The target is CSE_08400, a nucleoid-associated protein from Caldisericum exile. The sequence used here may be just one domain of it.

Target sequence: MRNFNDILRQAQELQKKLEQINLELEQMEIGATAQNIVKAVVNGKLEIISIQILKENLEDIDKEMLEDLVVVAIKDAQNKAKLIAQEKFASLGALGGLLPNFPNGIN

Starting binder: SEQARREIRFFRRLLDRITRRFAEKLLRRGARGGRLAERAARETIAIVPEALEGVFENFERAVLRRARASQ

Predicted starting complex, target first:
């Protein structure tokens, strides 16, 4: 049995774990609000899921201000999601026993 | 040692292939969603190489430690 076959198997497991993380991120919802007027929700892959206007009376808010709040809410939600995604992918490296899977080194 | 170097290079090539395939999958999906989705896909893609570099460094360290113990 060759060490290269063991290394290949471990790389395939890593690929499976990457795909699992990617699916998990797709299912996550991360939100942010701007001035309690606009709420944006994105998933862990930074895709926009929804925008919600939280205030019923918008007479005191002009169009340009509302548009700016949408951008702020989206950017804030995406920044939060980016940190979460970074942590999930980084967990692959922090699991030192995941790869490599060598014999214990007892000869 | 020569064996350790071969194992490290082999693992590096596998990680590069995994990264490339993962990036291609995300880019195809992002392209179907327009500019905003494509930008989001590119930002997600950028995270994976950094995470896999940590995996590679742990693998390299373990292989070199094993090679030293065998001397």
């Amino acid at each position: 049995m060759r060490n290269f076959n063991d290394i290949l198997r471990q790389a395939q497991e890593l690929q499976k774990k990457l795909e699992q993380i990617n699916l998990e991120l797709e299912q996550m919802e991360i939100g942010a609000t701007a001035q309690n007027i606009v709420k944006a929700v994105v998933n862990g892959k930074l895709e926009i899921i929804s925008i919600q206007i939280l205030k019923e009376n918008l007479e005191d808010i002009d169009k340009e201000m509302l548009e700016d709040l949408v951008v702020v809410a989206i950017k804030d939600a995406q920044n939060k999601a980016k940190l979460i995604a970074q942590e999930k992918f980084a967990s692959l490296g922090a699991l030192g026993g995941l790869l490599p899977n060598f014999p214990n080194g007892i000869n | 040692s020569e064996q350790a170097r071969r194992e490290i290079r082999f693992f590096r090539r596998l990680l590069d292939r995994i990264t490339r395939r993962f990036a291609e999958k995300l880019l195809r999906r992002g392209a179907r969603g327009g500019r905003l989705a494509e930008r989001a896909a590119r930002e997600t893609i950028a995270i994976v190489p950094e995470a896999l570099e940590g995996v590679f460094e742990n693998f390299e360290r373990a292989v070199l430690r094993r090679a030293r113990a065998s001397q």

The site runs along the target's N-terminal helix (N3 to E26), across a loop (K45 to E47), and over a later helix (K82 to G93) and the tail that follows. The binder is a 71-residue minibinder that meets it with two helices. All structures here are predicted, and every effect comes from a model's rating of the interface, not from a measurement. Each mutant is built on and compared with the best design so far, called the reference. Mutations always refer to the binder.

Q: Binder L26, in helix 1, only grazes target N22 and K45, while N58, in helix 2, hydrogen-bonds to the backbone of target G93. What does L26E+N58I do?

A: The pair is predicted to strengthen binding, and this mutant becomes the reference. The new glutamate hydrogen-bonds to target N22 and forms a salt bridge with K45. I58 lies lightly against target G93, A94, L95 and L99, while binder A62 and R66 lose their packing on target P100 and F102. An acid beside a lysine is a plausible source of the gain, but neither mutation is tested alone.

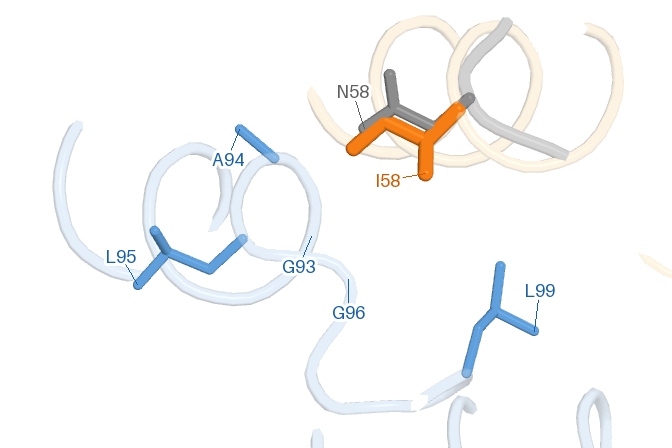
N58I near target G93, A94, L95 and L99, with the old side chain gray, the new one orange and the target's residues blue. Each close-up shows one of several predicted models, with close polar atoms joined by dashes; only those that persist from model to model count as bonds in the text.

Q: Binder E7, in helix 1, hydrogen-bonds to target N3 and rests on N3, F4 and I7. What follows from reversing its charge with E7R?

A: The mutation is predicted to be tolerated, and the reference stays. Arginine loses the hydrogen bond but packs against target F4, I7 and F102 and pairs with D6. One polar contact seems to stand in for the other.

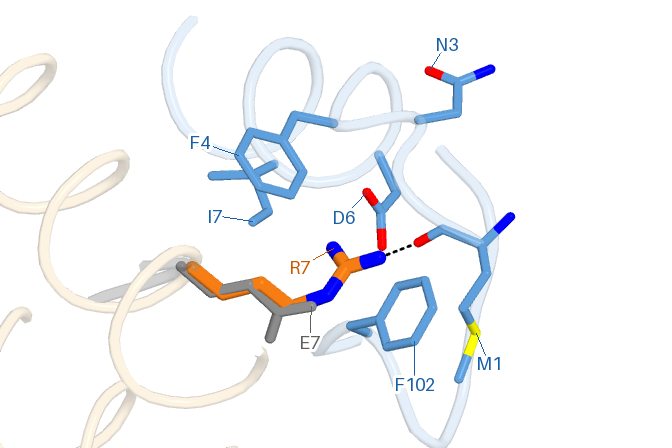
E7R with target N3, F4, D6, I7 and F102.

Q: In helix 2, binder E43 leans on target L46. Does shortening it with E43D matter?

A: Expected affinity is essentially unchanged, so E43 is kept. Aspartate only brushes target L46 and K82, which suggests that the packing of the longer side chain adds little.

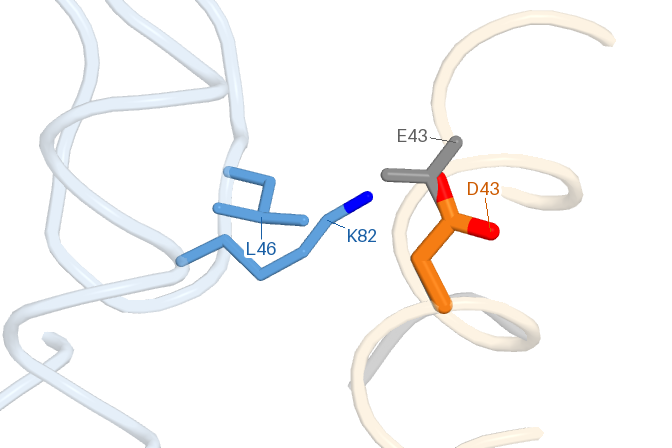
E43D beside target L46 and K82.

Q: Binder V48, in helix 2, sits against target F89. How does V48E fare?

A: This mutant is predicted to bind far more weakly and is dropped. The model cannot place it on the target with confidence, so there are no new contacts to read. The likely cause is the cost of burying a carboxylate, stripped of water, against a hydrophobic ring.

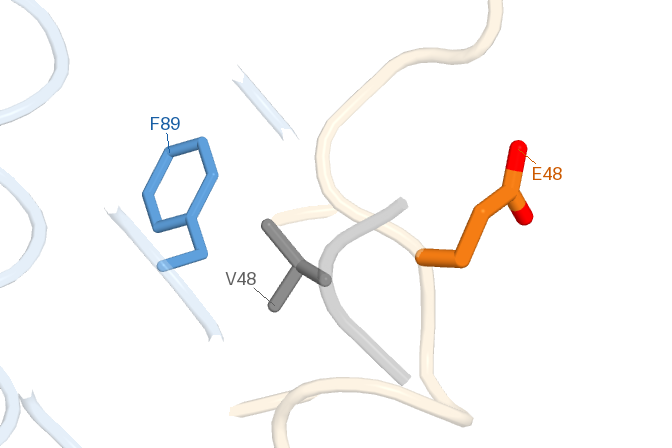
V48E near target F89, with the mutant overlaid on the earlier design's pose.

Q: Binder R29, in helix 1, lies against target E26 and forms salt bridges with both that residue and E47. What happens with R29A?

A: The modelled interaction stays about as strong, and R29 is retained. Alanine makes no lasting contact with the target. Salt bridges near water often give little net gain because each partner is well solvated alone, and that may apply here.

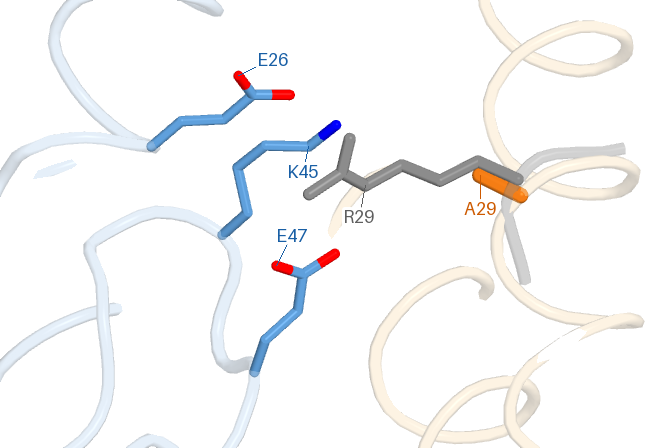
R29A facing target E26, K45 and E47.

Q: Binder A51, in helix 2, also touches target F89. What is the effect of the larger side chain in A51I?

A: It is expected to reduce affinity, so alanine stays. Isoleucine reaches target F89 and A90, but binder V55 loses its contact with target L14. The extra bulk probably nudges the helix away from a close fit.

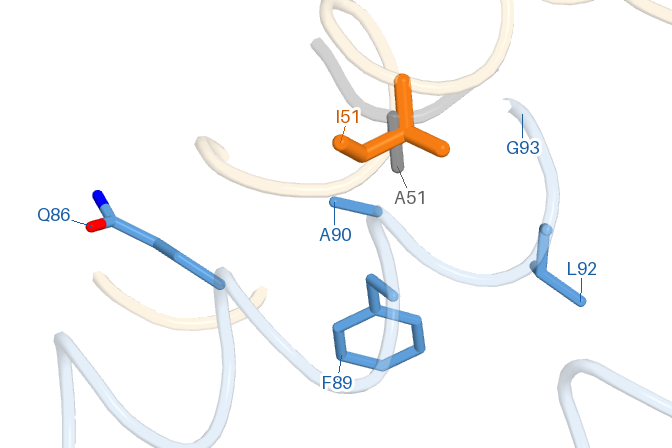
A51I with target Q86, F89, A90 and G93.

Q: One turn along, binder V55 contacts target L14 and G93. What does V55H bring?

A: The mutation is predicted to weaken binding and is not kept. Histidine hydrogen-bonds to target Q10 and the backbone of L92, and packs against L14 and L99. The added contacts do not account for the decline, though a larger, polar ring may suit this leucine-rich surface less well than valine.

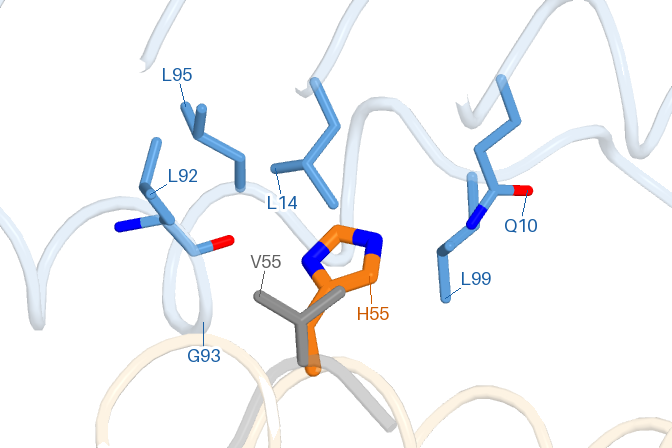
V55H among target Q10, L14, L92 and L99.

Q: Binder E7 contacts target N3, F4 and I7, and F59, in helix 2, lies on target I7 and F102. How does E7Y+F59I compare?

A: The modelled interaction gets much weaker, and both mutations are discarded. Y7 packs against target I7 and P100 and hydrogen-bonds to Q10, while I59 touches L98 in place of the phenylalanine's partners. Since position 7 accepts arginine, the loss of F59 is a reasonable suspect, but tyrosine could be disruptive too.

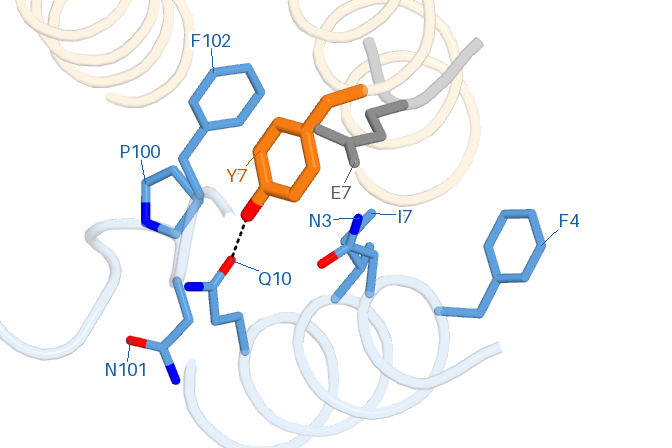
E7Y with target N3, F4, I7, Q10 and P100.

Q: Late in helix 2, binder R66 rests on target P103. Does R66K make a difference?

A: Predicted binding hardly moves, and the reference is unchanged. Lysine makes only a glancing contact with target N101, so the arginine's hold on the tail appears dispensable.

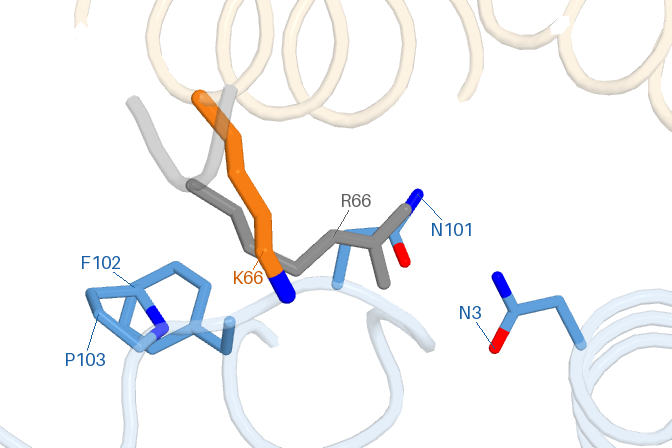
R66K near target N101, F102 and P103.

Q: Binder R21, in helix 1, just reaches target Q15, and F59 lies on target I7 and F102. What comes of R21F+F59R?

A: The pair is predicted to be damaging and is set aside. F21 only skims target Q15 and E19. R59 hydrogen-bonds to target Q10 but gives up the hydrophobic packing, and binder E43 comes off target L46. This again hints that F59 is useful, although it is never mutated alone.

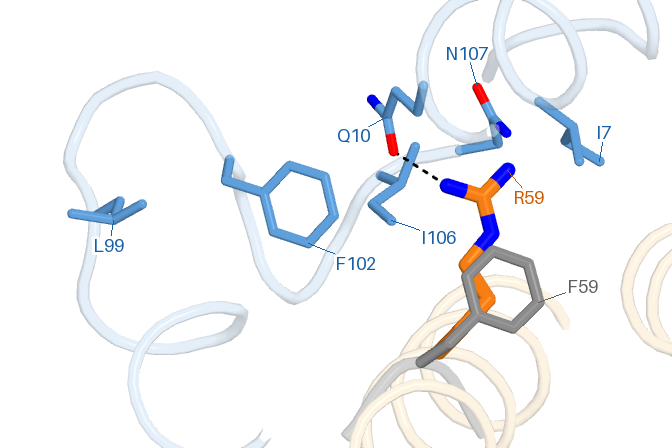
F59R with target I7, Q10, L99 and F102.

Q: Binder L15, within helix 1, has only a faint contact with target L14. What is the result of L15P?

A: It is expected to reduce affinity sharply, so leucine stays. Proline has no stable target contact, and the start of the helix shifts. Binder E7 and F11 pick up target M1, and F11 also meets F4, while E7 loses target N3 and I7 and F10 loses F4. Proline lacks the backbone NH that a helix needs, so it probably distorts the segment carrying these side chains.

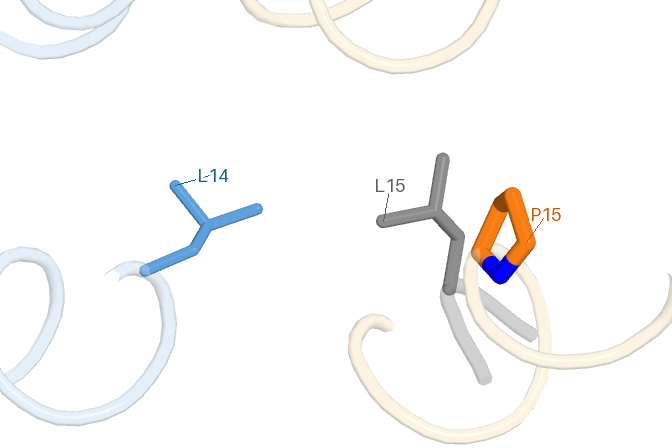
L15P near target L14.

Q: Binder T44, in helix 2, hydrogen-bonds to the backbone of target K45. How does the design respond to T44Y?

A: The mutant is predicted to bind much more tightly and becomes the reference. Tyrosine packs against target L25, K45 and F89 and hydrogen-bonds to N22. Elsewhere, binder L36 gains a contact with target I48, and V55 loses one with target L14. The ring apparently fills a space between the target's helices and loop that threonine cannot span, while its hydroxyl finds a polar partner.

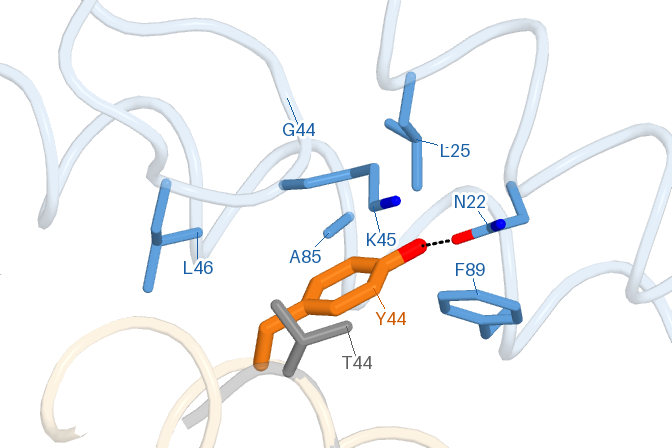
T44Y among target N22, L25, K45 and F89.

Q: Binder R65, late in helix 2, has no persistent contact with the target. What does the charge reversal R65E do?

A: It is predicted to be neutral and is not carried forward. Glutamate makes no lasting contact either, so the target seems indifferent to the charge here.

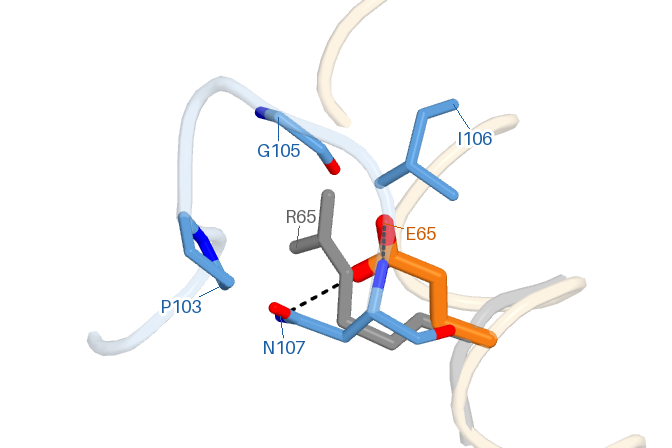
R65E with target P103, G105, I106 and N107.

Q: Like R65, binder T19 in helix 1 stays clear of the target. What about T19M+R65E?

A: Expected affinity is about the same, and the reference stands. Neither new side chain engages the target. Binder V55 regains target L14, while binder L36, I47 and V48 lose target I48, F89 and L18, respectively. These shifts evidently have little net effect.

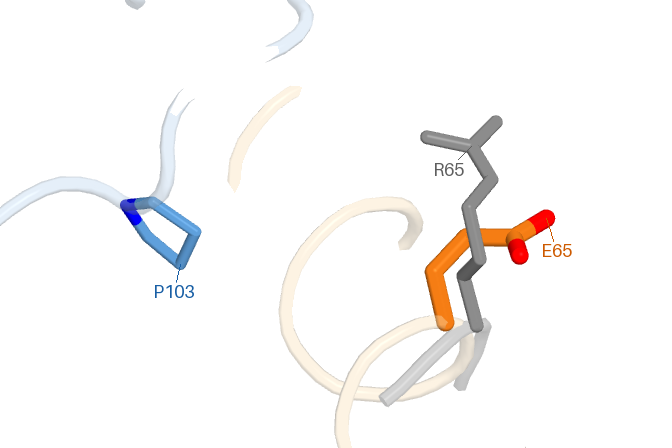
R65E, from the T19M+R65E mutant, near target P103.

Q: Binder I47, in helix 2, lies across target A85, Q86 and F89. How does I47W turn out?

A: The modelled interaction gets weaker, so isoleucine is kept. Tryptophan still touches target Q86 and F89 but misses A85, and binder L36 loses target I48. The broad indole is probably too large to settle into this stretch of helix surface.

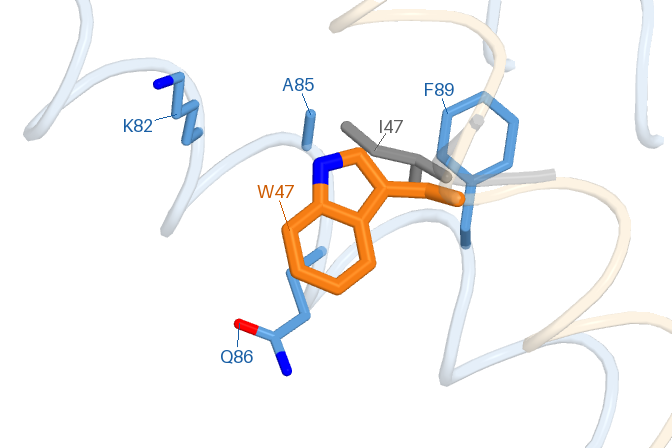
I47W against target K82, A85, Q86 and F89.

Q: Binder Y44 contacts target N22, L25, K45 and F89. What does Y44G do?

A: The mutation is predicted to be severely damaging, and tyrosine stays. Glycine merely grazes target L46. New packing of binder R29 on target E26 and of V55 on target L98 does not compensate, nor does R29 moving away from the like-charged target K45. Together with T44Y, this points to the value of filling that space, though glycine may also loosen the helix.

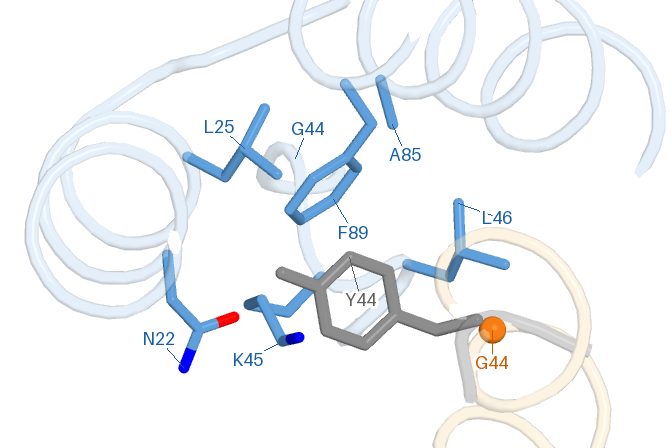
Y44G with target N22, L25, K45, L46 and F89.

Q: Binder K25, in helix 1, forms a salt bridge with target E19, while R65 has no steady partner. What is the effect of K25R+R65E?

A: The pair is predicted to be tolerated, with no gain, and is not adopted. R25 keeps the salt bridge, E65 remains free, and binder V55 again touches target L14. Either basic side chain seems to serve at position 25.

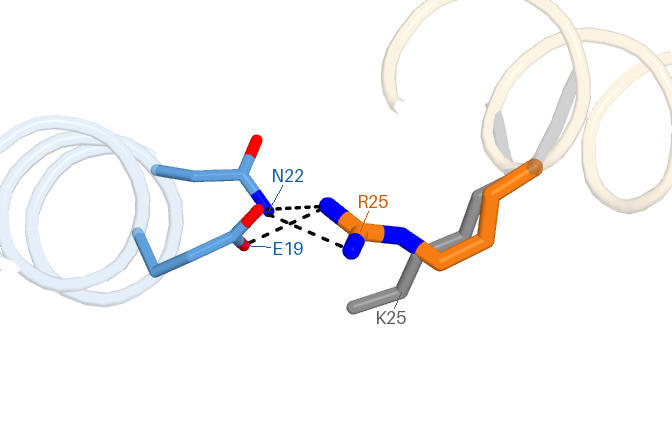
K25R beside target E19 and N22.

Q: In helix 2, binder A62 is in marginal contact with target F102, and R65 is out of contact. What happens with A62G+R65E?

A: Modelled binding is much as before, so the reference holds. Neither new residue keeps in touch with the target, and the salt bridge from binder K25 to target E19 disappears. This part of the helix, and perhaps that bridge, appears to contribute little.

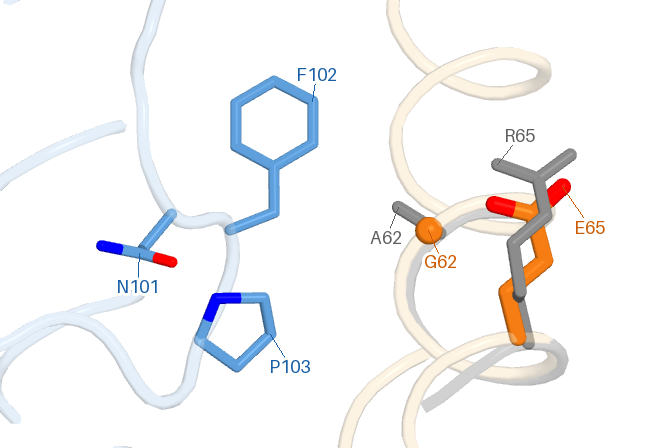
A62G+R65E near target N101, F102 and P103.

The best design overall carries L26E+T44Y+N58I. It is predicted to bind far more tightly than the starting binder, and its interface is modelled with confidence.

Final binder: SEQARREIRFFRRLLDRITRRFAEKELRRGARGGRLAERAAREYIAIVPEALEGVFEIFERAVLRRARASQ

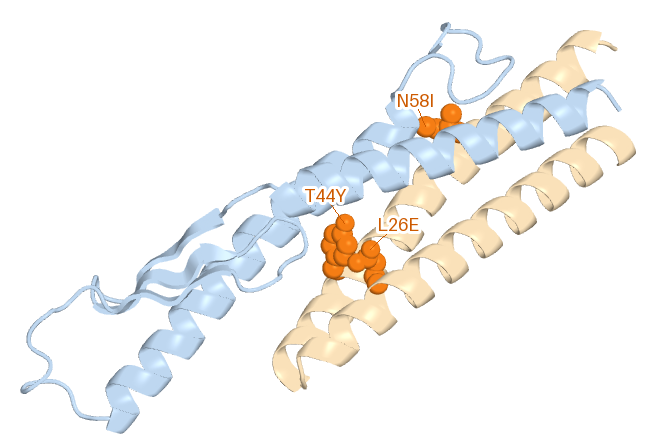
The whole final complex, with the target pale blue, the binder pale orange and the side chains that differ from the start as orange spheres.

For this target, the predictions favor a closely fitted hydrophobic surface around target F89. The clearest preference is for tyrosine at binder position 44, with its ring against target L25, K45 and F89 and a hydrogen bond to N22. Nearby, they favor compact nonpolar side chains at binder I47, V48, A51 and V55. Binder F10, F11, L14 and I18 cover the target's N-terminal helix, although their individual roles are untested, and F59 on target I7 looks worth keeping on the evidence of double mutants. Binder E26, facing target N22 and K45, and I58, on target G93, are favored as a pair.

Binder positions 7, 19, 25, 29, 43, 62, 65 and 66 allow some variation with little predicted effect. The predictions argue against an acid at 48, extra bulk at 47 or 51, histidine at 55, glycine at 44 and proline within helix 1. An added hydrogen bond or salt bridge is no guarantee of tighter modelled binding, and side chains that match the shape of the hydrophobic surface appear to count for more.